The target is the bacterial UPF0225 protein D7I43_26390.

Target sequence: MGTVAKRGRRSSAPGDRAAPCPCGSGGPYARCCGPLHRGEVDAATAEALMRSRFSAFAVGDAGYLLRSWHERTRPARITLDPDRRWTRLEILATDRGGLLDTVGAVEFRAHYRAAGRPGTLTERSRFVRADGRWVYLDAEPG

Starting binder: SLLEALARALIRFLRRPKAETPSPNIQGVLQHFIDRLEKILAASGSPSAVSDLEQTVADIEEVGRRILSKEDFDEFLRIVN

This is the structural model for those sequences.
């Protein structure tokens, strides 16, 4: 059960058990996005995938970002910006992306701090099911 | 060669700072195309190199129309035309 000594901050890091999930949907990371990052479950909807990817940016889980990326747009490596700290996610709108859909879009506002200053970005991300799993594809104009 | 010159120009374009800083997601999509162009350069003598470059350009156009600013997309079109 406890395969937590591997890569990442699964069980041995006290902060990730108690810390609120960065995605803001509720509960602690360990019971929200943590299981998705550990590969224990898949995101059921495009919104759930979007939240899990935001959390991965926030905790620095590059492996999850690559695993949740469609192969046709996936980079070979992700270099996470150490000077940008992701702080809050707002879901602004969704289009499809439900339990029975195979495509979806999620418009969001992500909050961050960089160089001691707060910032935001807004993006409309496209998601598709590939081999039964939701993955990130690219973006589109809002 | 002309193939190598175009691939290198596209890599420079994709790496260049954009008018608006891309999100990490968009940065990753741009890096995917850089990765493909670098593979083409590494195998530029391959029989498939021309068709691989043509497909990569078509894919950048399709995706870039959605993810690049008008200014940056117009620059892309200038490079490939």
């Amino acid at each position: 059960m406890g395969t937590v000594a591997k890569r990442g901050r699964r069980s041995s890091a006290p902060g990730d058990r108690a810390a609120p999930c960065p995605c803001g949907s509720g509960g602690p990371y360990a019971r929200c996005c943590g299981p998705l990052h550990r590969g224990e479950v898949d995101a059921a909807t495009a919104e759930a995938l979007m939240r899990s990817r935001f959390s991965a940016f926030a905790v620095g889980d590059a492996g999850y970002l690559l695993r949740s990326w469609h192969e046709r747009t996936r980079p070979a490596r992700i270099t996470l910006d150490p000077d940008r700290r992701w702080t809050r996610l707002e879901i602004l709108a969704t289009d499809r992306g439900g339990l029975l859909d195979t495509v979806g879009a999620v418009e969001f506002r992500a909050h961050y701090r960089a160089a001691g200053r707060p910032g935001t970005l807004t993006e409309r991300s496209r998601f598709v099911r590939a081999d039964g799993r939701w993955v990130y594809l690219d973006a589109e104009p809002g | 060669s002309l193939l190598e010159a175009l691939a290198r120009a596209l890599i420079r374009f994709l790496r260049r700072p954009k008018a608006e800083t891309p999100s990490p997601n968009i940065q990753g999509v741009l890096q995917h195309f850089i990765d493909r162009l670098e593979k083409i350069l590494a195998a530029s003598g391959s029989p498939s190199a021309v068709s691989d470059l043509e497909q990569t350009v078509a894919d950048i156009e399709e995706v870039g129309r959605r993810i690049l600013s008008k200014e940056d997309f117009d620059e892309f079109l200038r490079i490939v035309n």

Every structure here, and every gain, loss or tie in binding, is a computed estimate rather than a measurement.

What would you expect from applying V29I, D35E and V63H to the starting binder?

Result: Expect roughly unchanged binding, so the starting design remains the parent. The binder's Ile29 reaches target Tyr136, its Glu35 adds packing on target Pro75 and Ala76, and its His63 hydrogen-bonds to target Asp138. However, binder Asn25 loses its hydrogen bond to target Glu123, which may offset those gains.

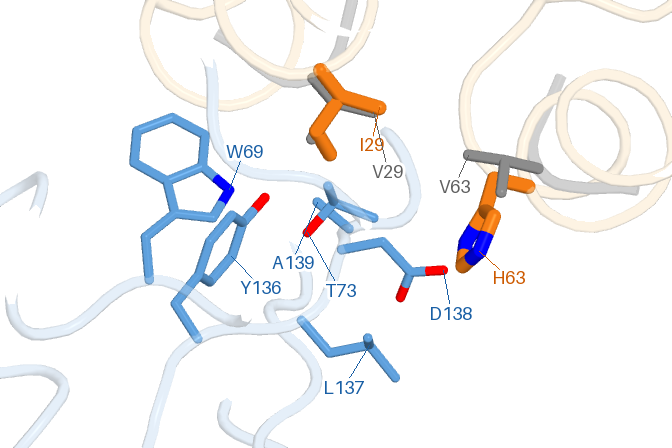
V29I and V63H near target Thr73, Tyr136 and Asp138, with old side chains gray, new ones orange and target residues blue. Here and below, any dashes link polar atoms that lie close in one sampled model; some don't hold up in repeat predictions, and the text doesn't count them.

How do K18R, D52E, L53F and E54R change binding?

Result: They boost predicted binding, and this variant becomes the parent. None of these positions, in the binder's first and third helices, touches the target steadily before or after. Contacts do not explain the gain, though an effect on the binder's own fold is possible.

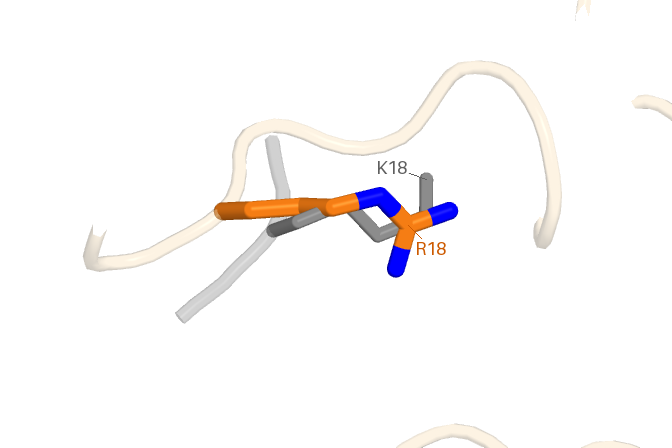
K18R, with no target residue close enough to be drawn.

How does a variant with T21N, G28Y, V29I and I40A fare against the parent?

Result: It is predicted to fare far worse. Binder positions 21 and 40 make no steady contact. Replacing tiny Gly28 in the second helix, tyrosine packs against target Phe57, Trp69, Pro75 and Ile78, while binder Ile29 also reaches Trp69. But the binder's Asn25 and Asp35 lose hydrogen bonds to target Glu123 and Ala76, respectively. The added bulk may shift the helix.

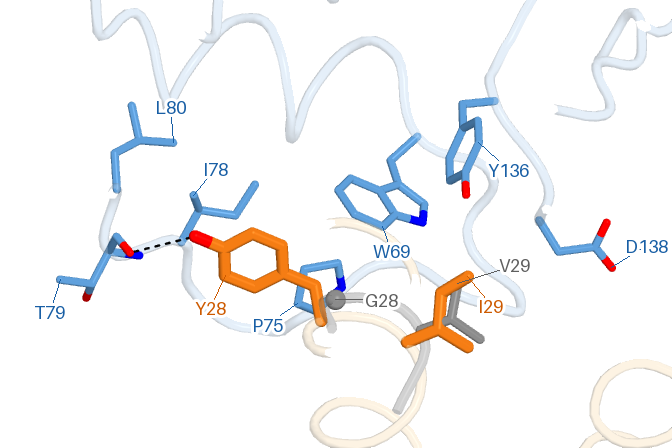
V29I and G28Y near target Trp69, Pro75, Ile78 and Tyr136.

Do T21Y, H32Y and I67M strengthen the binder's hold?

Result: No, predicted binding gets much weaker. In the parent, His32 hydrogen-bonds to the backbone of target Arg72 and Arg74. Tyrosine still packs on that loop but loses the Arg74 bond, perhaps because its polar group sits farther out. Binder Met67 only grazes target Ala139, where isoleucine packs, and binder Tyr21 finds no steady partner.

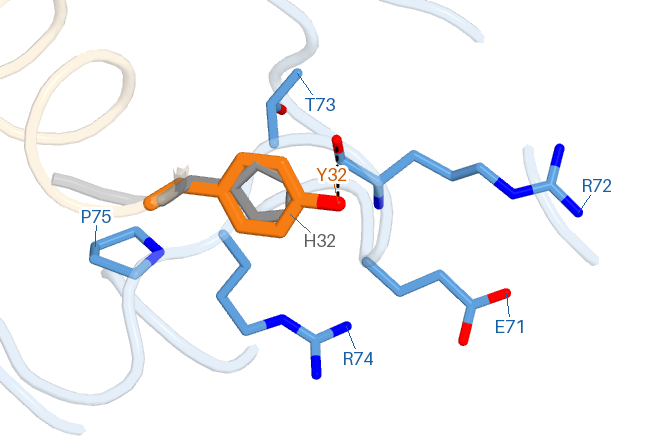
H32Y beside target Arg72, Thr73 and Arg74.

Would P24Y, N25Y, Q31L and R66F make the binder worse or better?

Result: Far worse, by prediction, with no reliable bound arrangement emerging. The parent shows what is at stake: its Pro24 rests on target Phe57 and Trp86, its Asn25 hydrogen-bonds to target Arg53 and Glu123, its Gln31 lies against target Pro75, and its Arg66 forms a salt bridge with target Asp138. Larger or greasier side chains probably cannot reproduce this mix of shape and polarity.

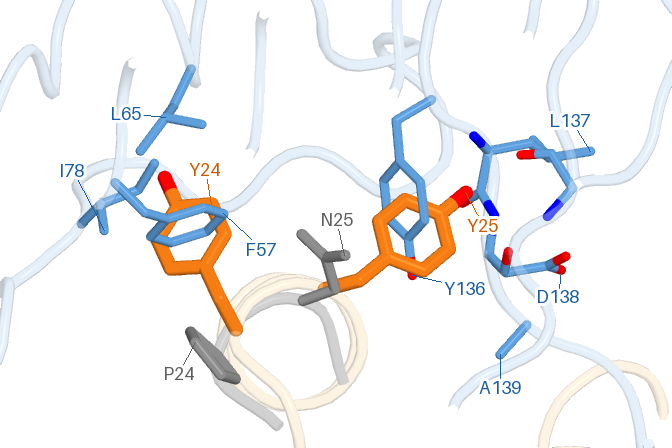
N25Y and P24Y laid onto the parent's pose, near target Phe57, Ile78 and Tyr136.

Would N25F, H32R, D35L and R66L be a step backward?

Result: Yes, computed binding worsens greatly, and the model cannot place the binder with confidence. All of these binder positions make hydrogen bonds or a salt bridge in the parent. Phenylalanine and leucine side chains can make neither, and arginine has a very different reach from histidine, so the polar anchoring is plausibly lost.

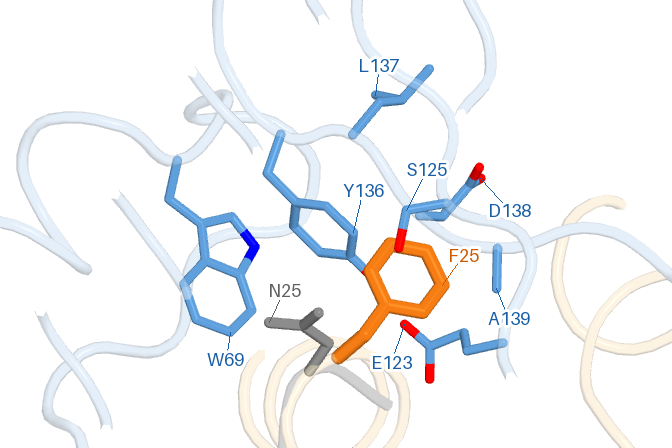
N25F laid onto the parent's pose, near target Glu123, Ser125 and Tyr136.

What would you expect from G28Y, V29I, H32N and I67M?

Result: Expect much weaker binding. The binder's Tyr28 and Ile29 again pack on target Trp69, and its Met67 again only skims target Ala139. Binder Asn32 keeps the backbone hydrogen bond to target Arg74 but lets go of Arg72. Meanwhile, binder Pro24 leaves target Phe57 and binder Asn25 loses target Arg53. New packing apparently does not repay the disturbance of existing contacts.

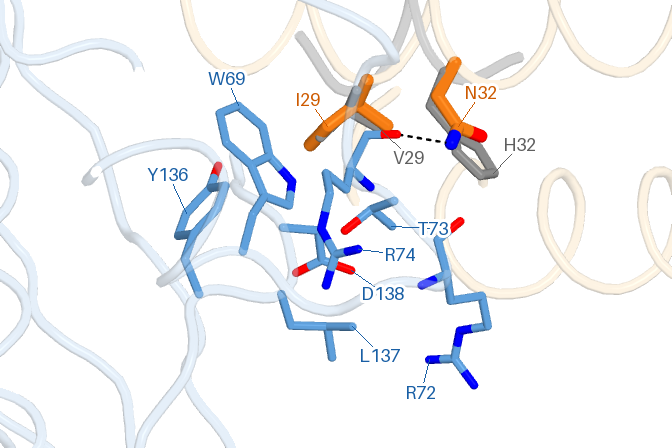
V29I and H32N near target Trp69, Arg72, Thr73 and Arg74.

What do N25S, D35E and V63W do to binding?

Result: They sharply erode predicted binding. Binder Ser25 still touches target Tyr136 but loses Phe57 and the hydrogen bonds to Arg53 and Glu123. Serine is polar, yet probably too short to span this site. Binder Glu35 preserves the bond to the target's Ala76 backbone, while binder Trp63 packs on target Asp138 without hydrogen-bonding to it.

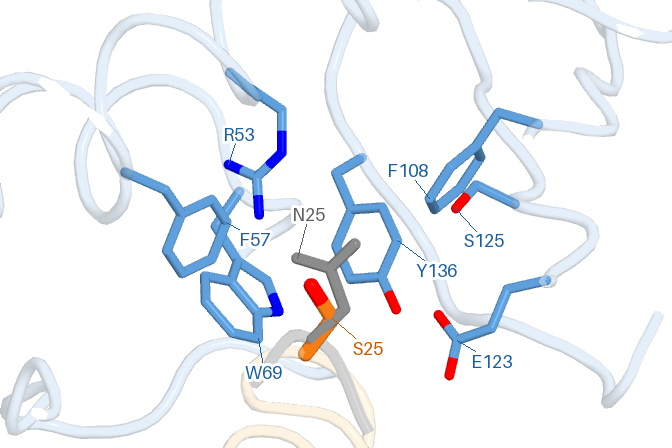
N25S among target Arg53, Phe57, Glu123 and Tyr136.

How does the I26T, D35N and R66K variant compare with the parent?

Result: It fares far worse in the calculation, although each mutation looks modest. Binder Thr26 only brushes target Glu123 and Ala139, where isoleucine packs, and binder Asn35 drops the hydrogen bond to target Ala76. In the third helix, Lys66 loses the salt bridge to target Asp138 while staying near the target's positively charged Arg126. It seems to keep the repulsion without the attraction.

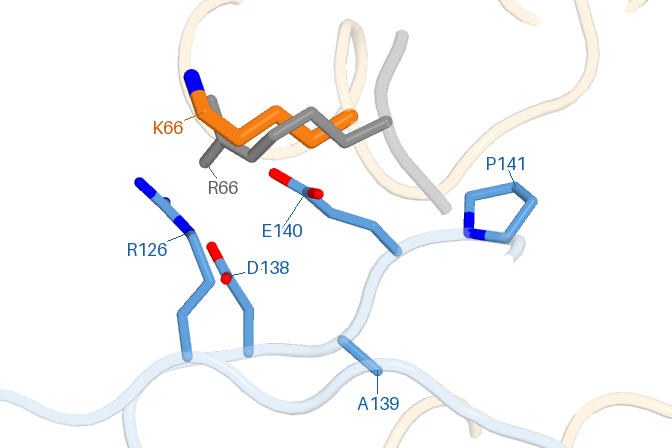
R66K near target Arg126, Asp138 and Glu140.

Do G28I, V29E and R66K tighten the binder's grip?

Result: No, predicted binding falls steeply, and no trustworthy complex forms. The parent's Val29 sits against target Thr73, Tyr136 and Asp138, so glutamate would put a negative charge beside another. Isoleucine at binder position 28 may crowd the target, and lysine at 66 again risks the salt bridge. These remain inferences from the parent's structure.

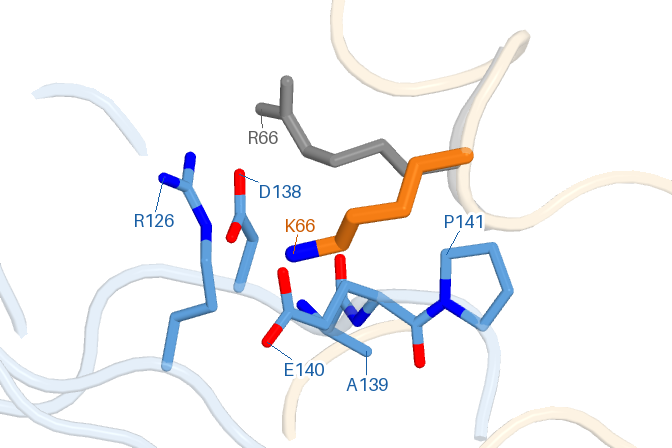
R66K laid onto the parent's pose, near target Arg126, Asp138 and Glu140.

Would S23N, V29E and D35G hurt or help?

Result: They are predicted to hurt badly, leaving the binder's position uncertain. The parent's Ser23, in the loop before the second helix, packs on target Leu121 and hydrogen-bonds to target Glu123, a fit asparagine may not match. Binder Glu29 again threatens a charge clash, while glycine at 35 removes a hydrogen-bonding side chain and tends to loosen a helix.

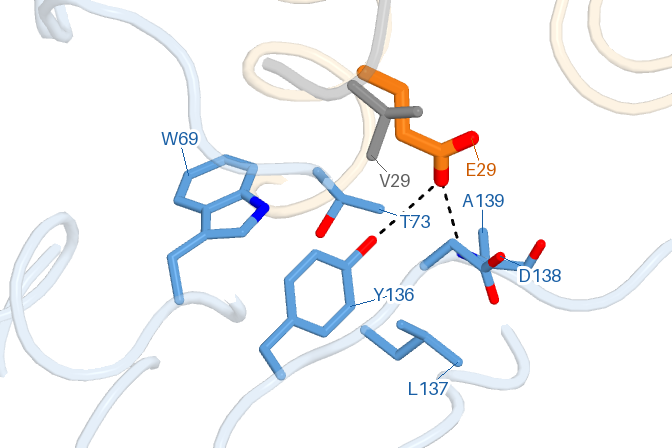
V29E near target Thr73, Tyr136 and Asp138.

Would P17R, D35E and V63H set the binder back?

Result: No, they are a predicted step forward, and this variant becomes the parent. The binder's longer Glu35 keeps the backbone bond to target Ala76 and adds packing there and on Pro75. Where binder Val63 hardly reaches the target, histidine packs on Thr73 and Leu137 and hydrogen-bonds to Asp138. Binder Arg17 has no steady contact, but binder Asp59 gains a salt bridge with target Arg72, and binder Pro22 a backbone bond to target Arg84.

D35E and V63H also appear in the earlier tie, alongside V29I and on a different parent. This time binder Asn25 keeps its bond to target Glu123, which may matter, but no single mutation can be credited.

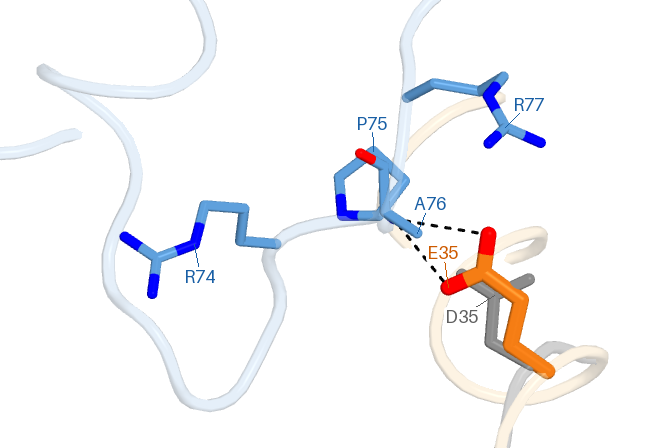
D35E beside target Pro75, Ala76 and Arg77.

What would you expect if V29A, R66M and I67L were applied to this parent?

Result: Expect far weaker binding. Binder Ala29 seems too small to keep valine's packing on target Thr73 and Asp138, and binder Leu67 makes only glancing contact with target Ala139. Binder Met66 packs broadly and gains a backbone hydrogen bond with target Glu140, but being uncharged, it gives up the Asp138 salt bridge.

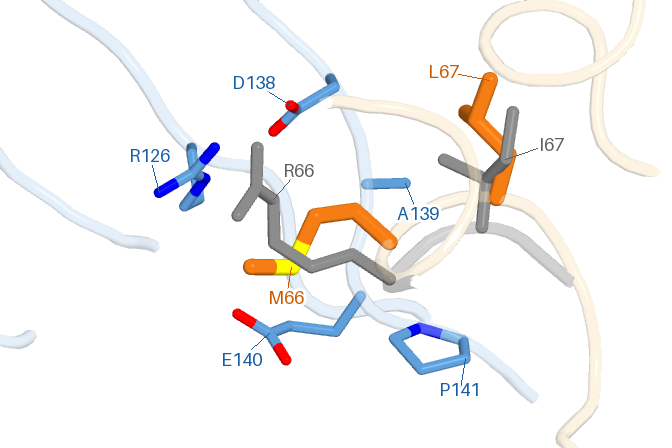
R66M and I67L near target Arg126, Asp138, Ala139 and Glu140.

How do N25S, V29I, E35L and D59W affect binding?

Result: They erode it, according to the prediction. Binder Ser25 again loses the hydrogen bonds to target Arg53 and Glu123, and binder Leu35 loses the one to target Ala76. Binder Trp59 trades the salt bridge with target Arg72 for packing. The wider reach of binder Ile29, onto target Trp69 and Tyr136, apparently cannot compensate.

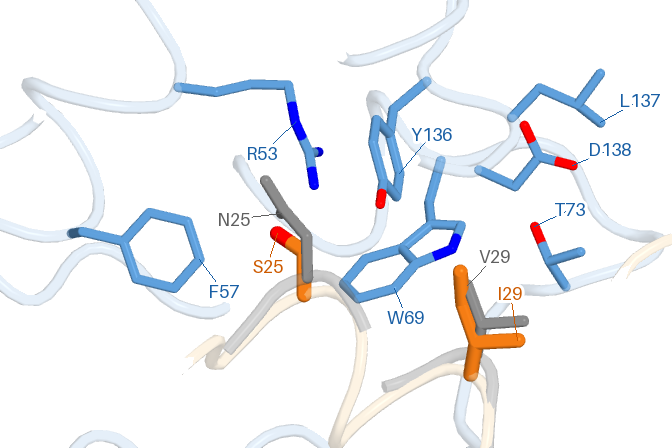
N25S and V29I near target Arg53, Phe57, Trp69 and Tyr136.

How does a variant with E35L, D59R and E62S fare?

Result: It is predicted to fare worse. Binder Leu35 again scarcely meets target Ala76. Binder Arg59 hydrogen-bonds to the backbone of target Arg72, but replaces a salt bridge with neighboring positive charges, which is probably a poor exchange. Binder Ser62 loses only glutamate's faint contact with that same arginine.

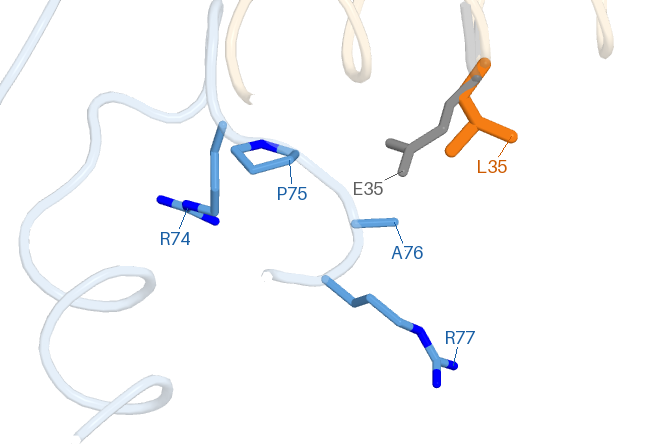
E35L beside target Pro75, Ala76 and Arg77.

Do N25R, H32Q and E35K strengthen binding?

Result: No, predicted binding is far weaker, with no dependable placement on the target. Binder Arg25 would bring a long, positive side chain near target Arg53, and binder Gln32 lacks histidine's ring. Binder Lys35 reverses the charge beside an arginine-rich target loop. Any of these could be responsible.

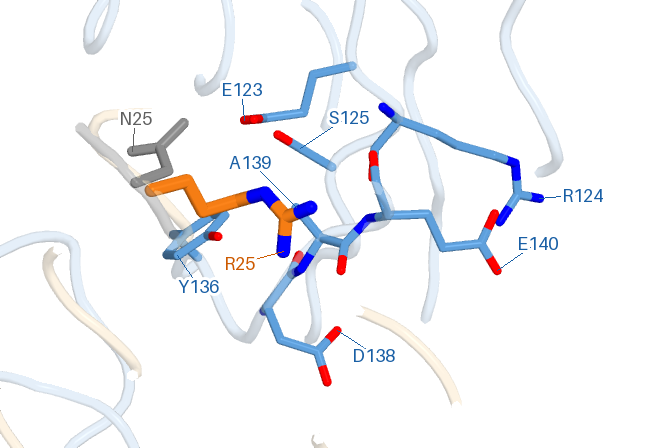
N25R laid onto the parent's pose, near target Glu123, Tyr136 and Asp138.

The best design overall carries K18R, D52E, L53F and E54R together with P17R, D35E and V63H. Its modelled interface is confident, and it is predicted to bind far better than the starting binder.

Final binder: SLLEALARALIRFLRRRRAETPSPNIQGVLQHFIERLEKILAASGSPSAVSEFRQTVADIEEHGRRILSKEDFDEFLRIVN

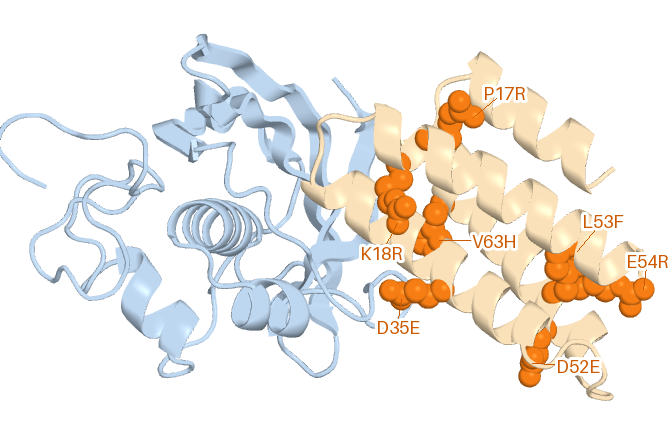
The whole final complex, with the target pale blue, the binder pale orange and side chains that differ from the start as orange spheres.

So what does this target want? Because mutations always come in groups, preferences at single positions are inferences. The predictions favor a binder whose second helix keeps precisely sized polar side chains: Asn25 for target Arg53 and Glu123, His32 for the target backbone at Arg72 and Arg74, and an acid at 35 for the target's Ala76 backbone. Around these, they favor retaining the binder's Ser23, the compact packing of its Pro24, Ile26 and Val29, its Gln31 against target Pro75, and the small size of its Gly28.

On the binder's third helix, they favor Asp59 opposite target Arg72, His63 and Arg66 engaging target Asp138, and Ile67 against target Ala139. They disfavor bulk at binder position 28, a negative charge at 29, a positive charge at 59, and trading hydrogen bonds or salt bridges for hydrophobic packing.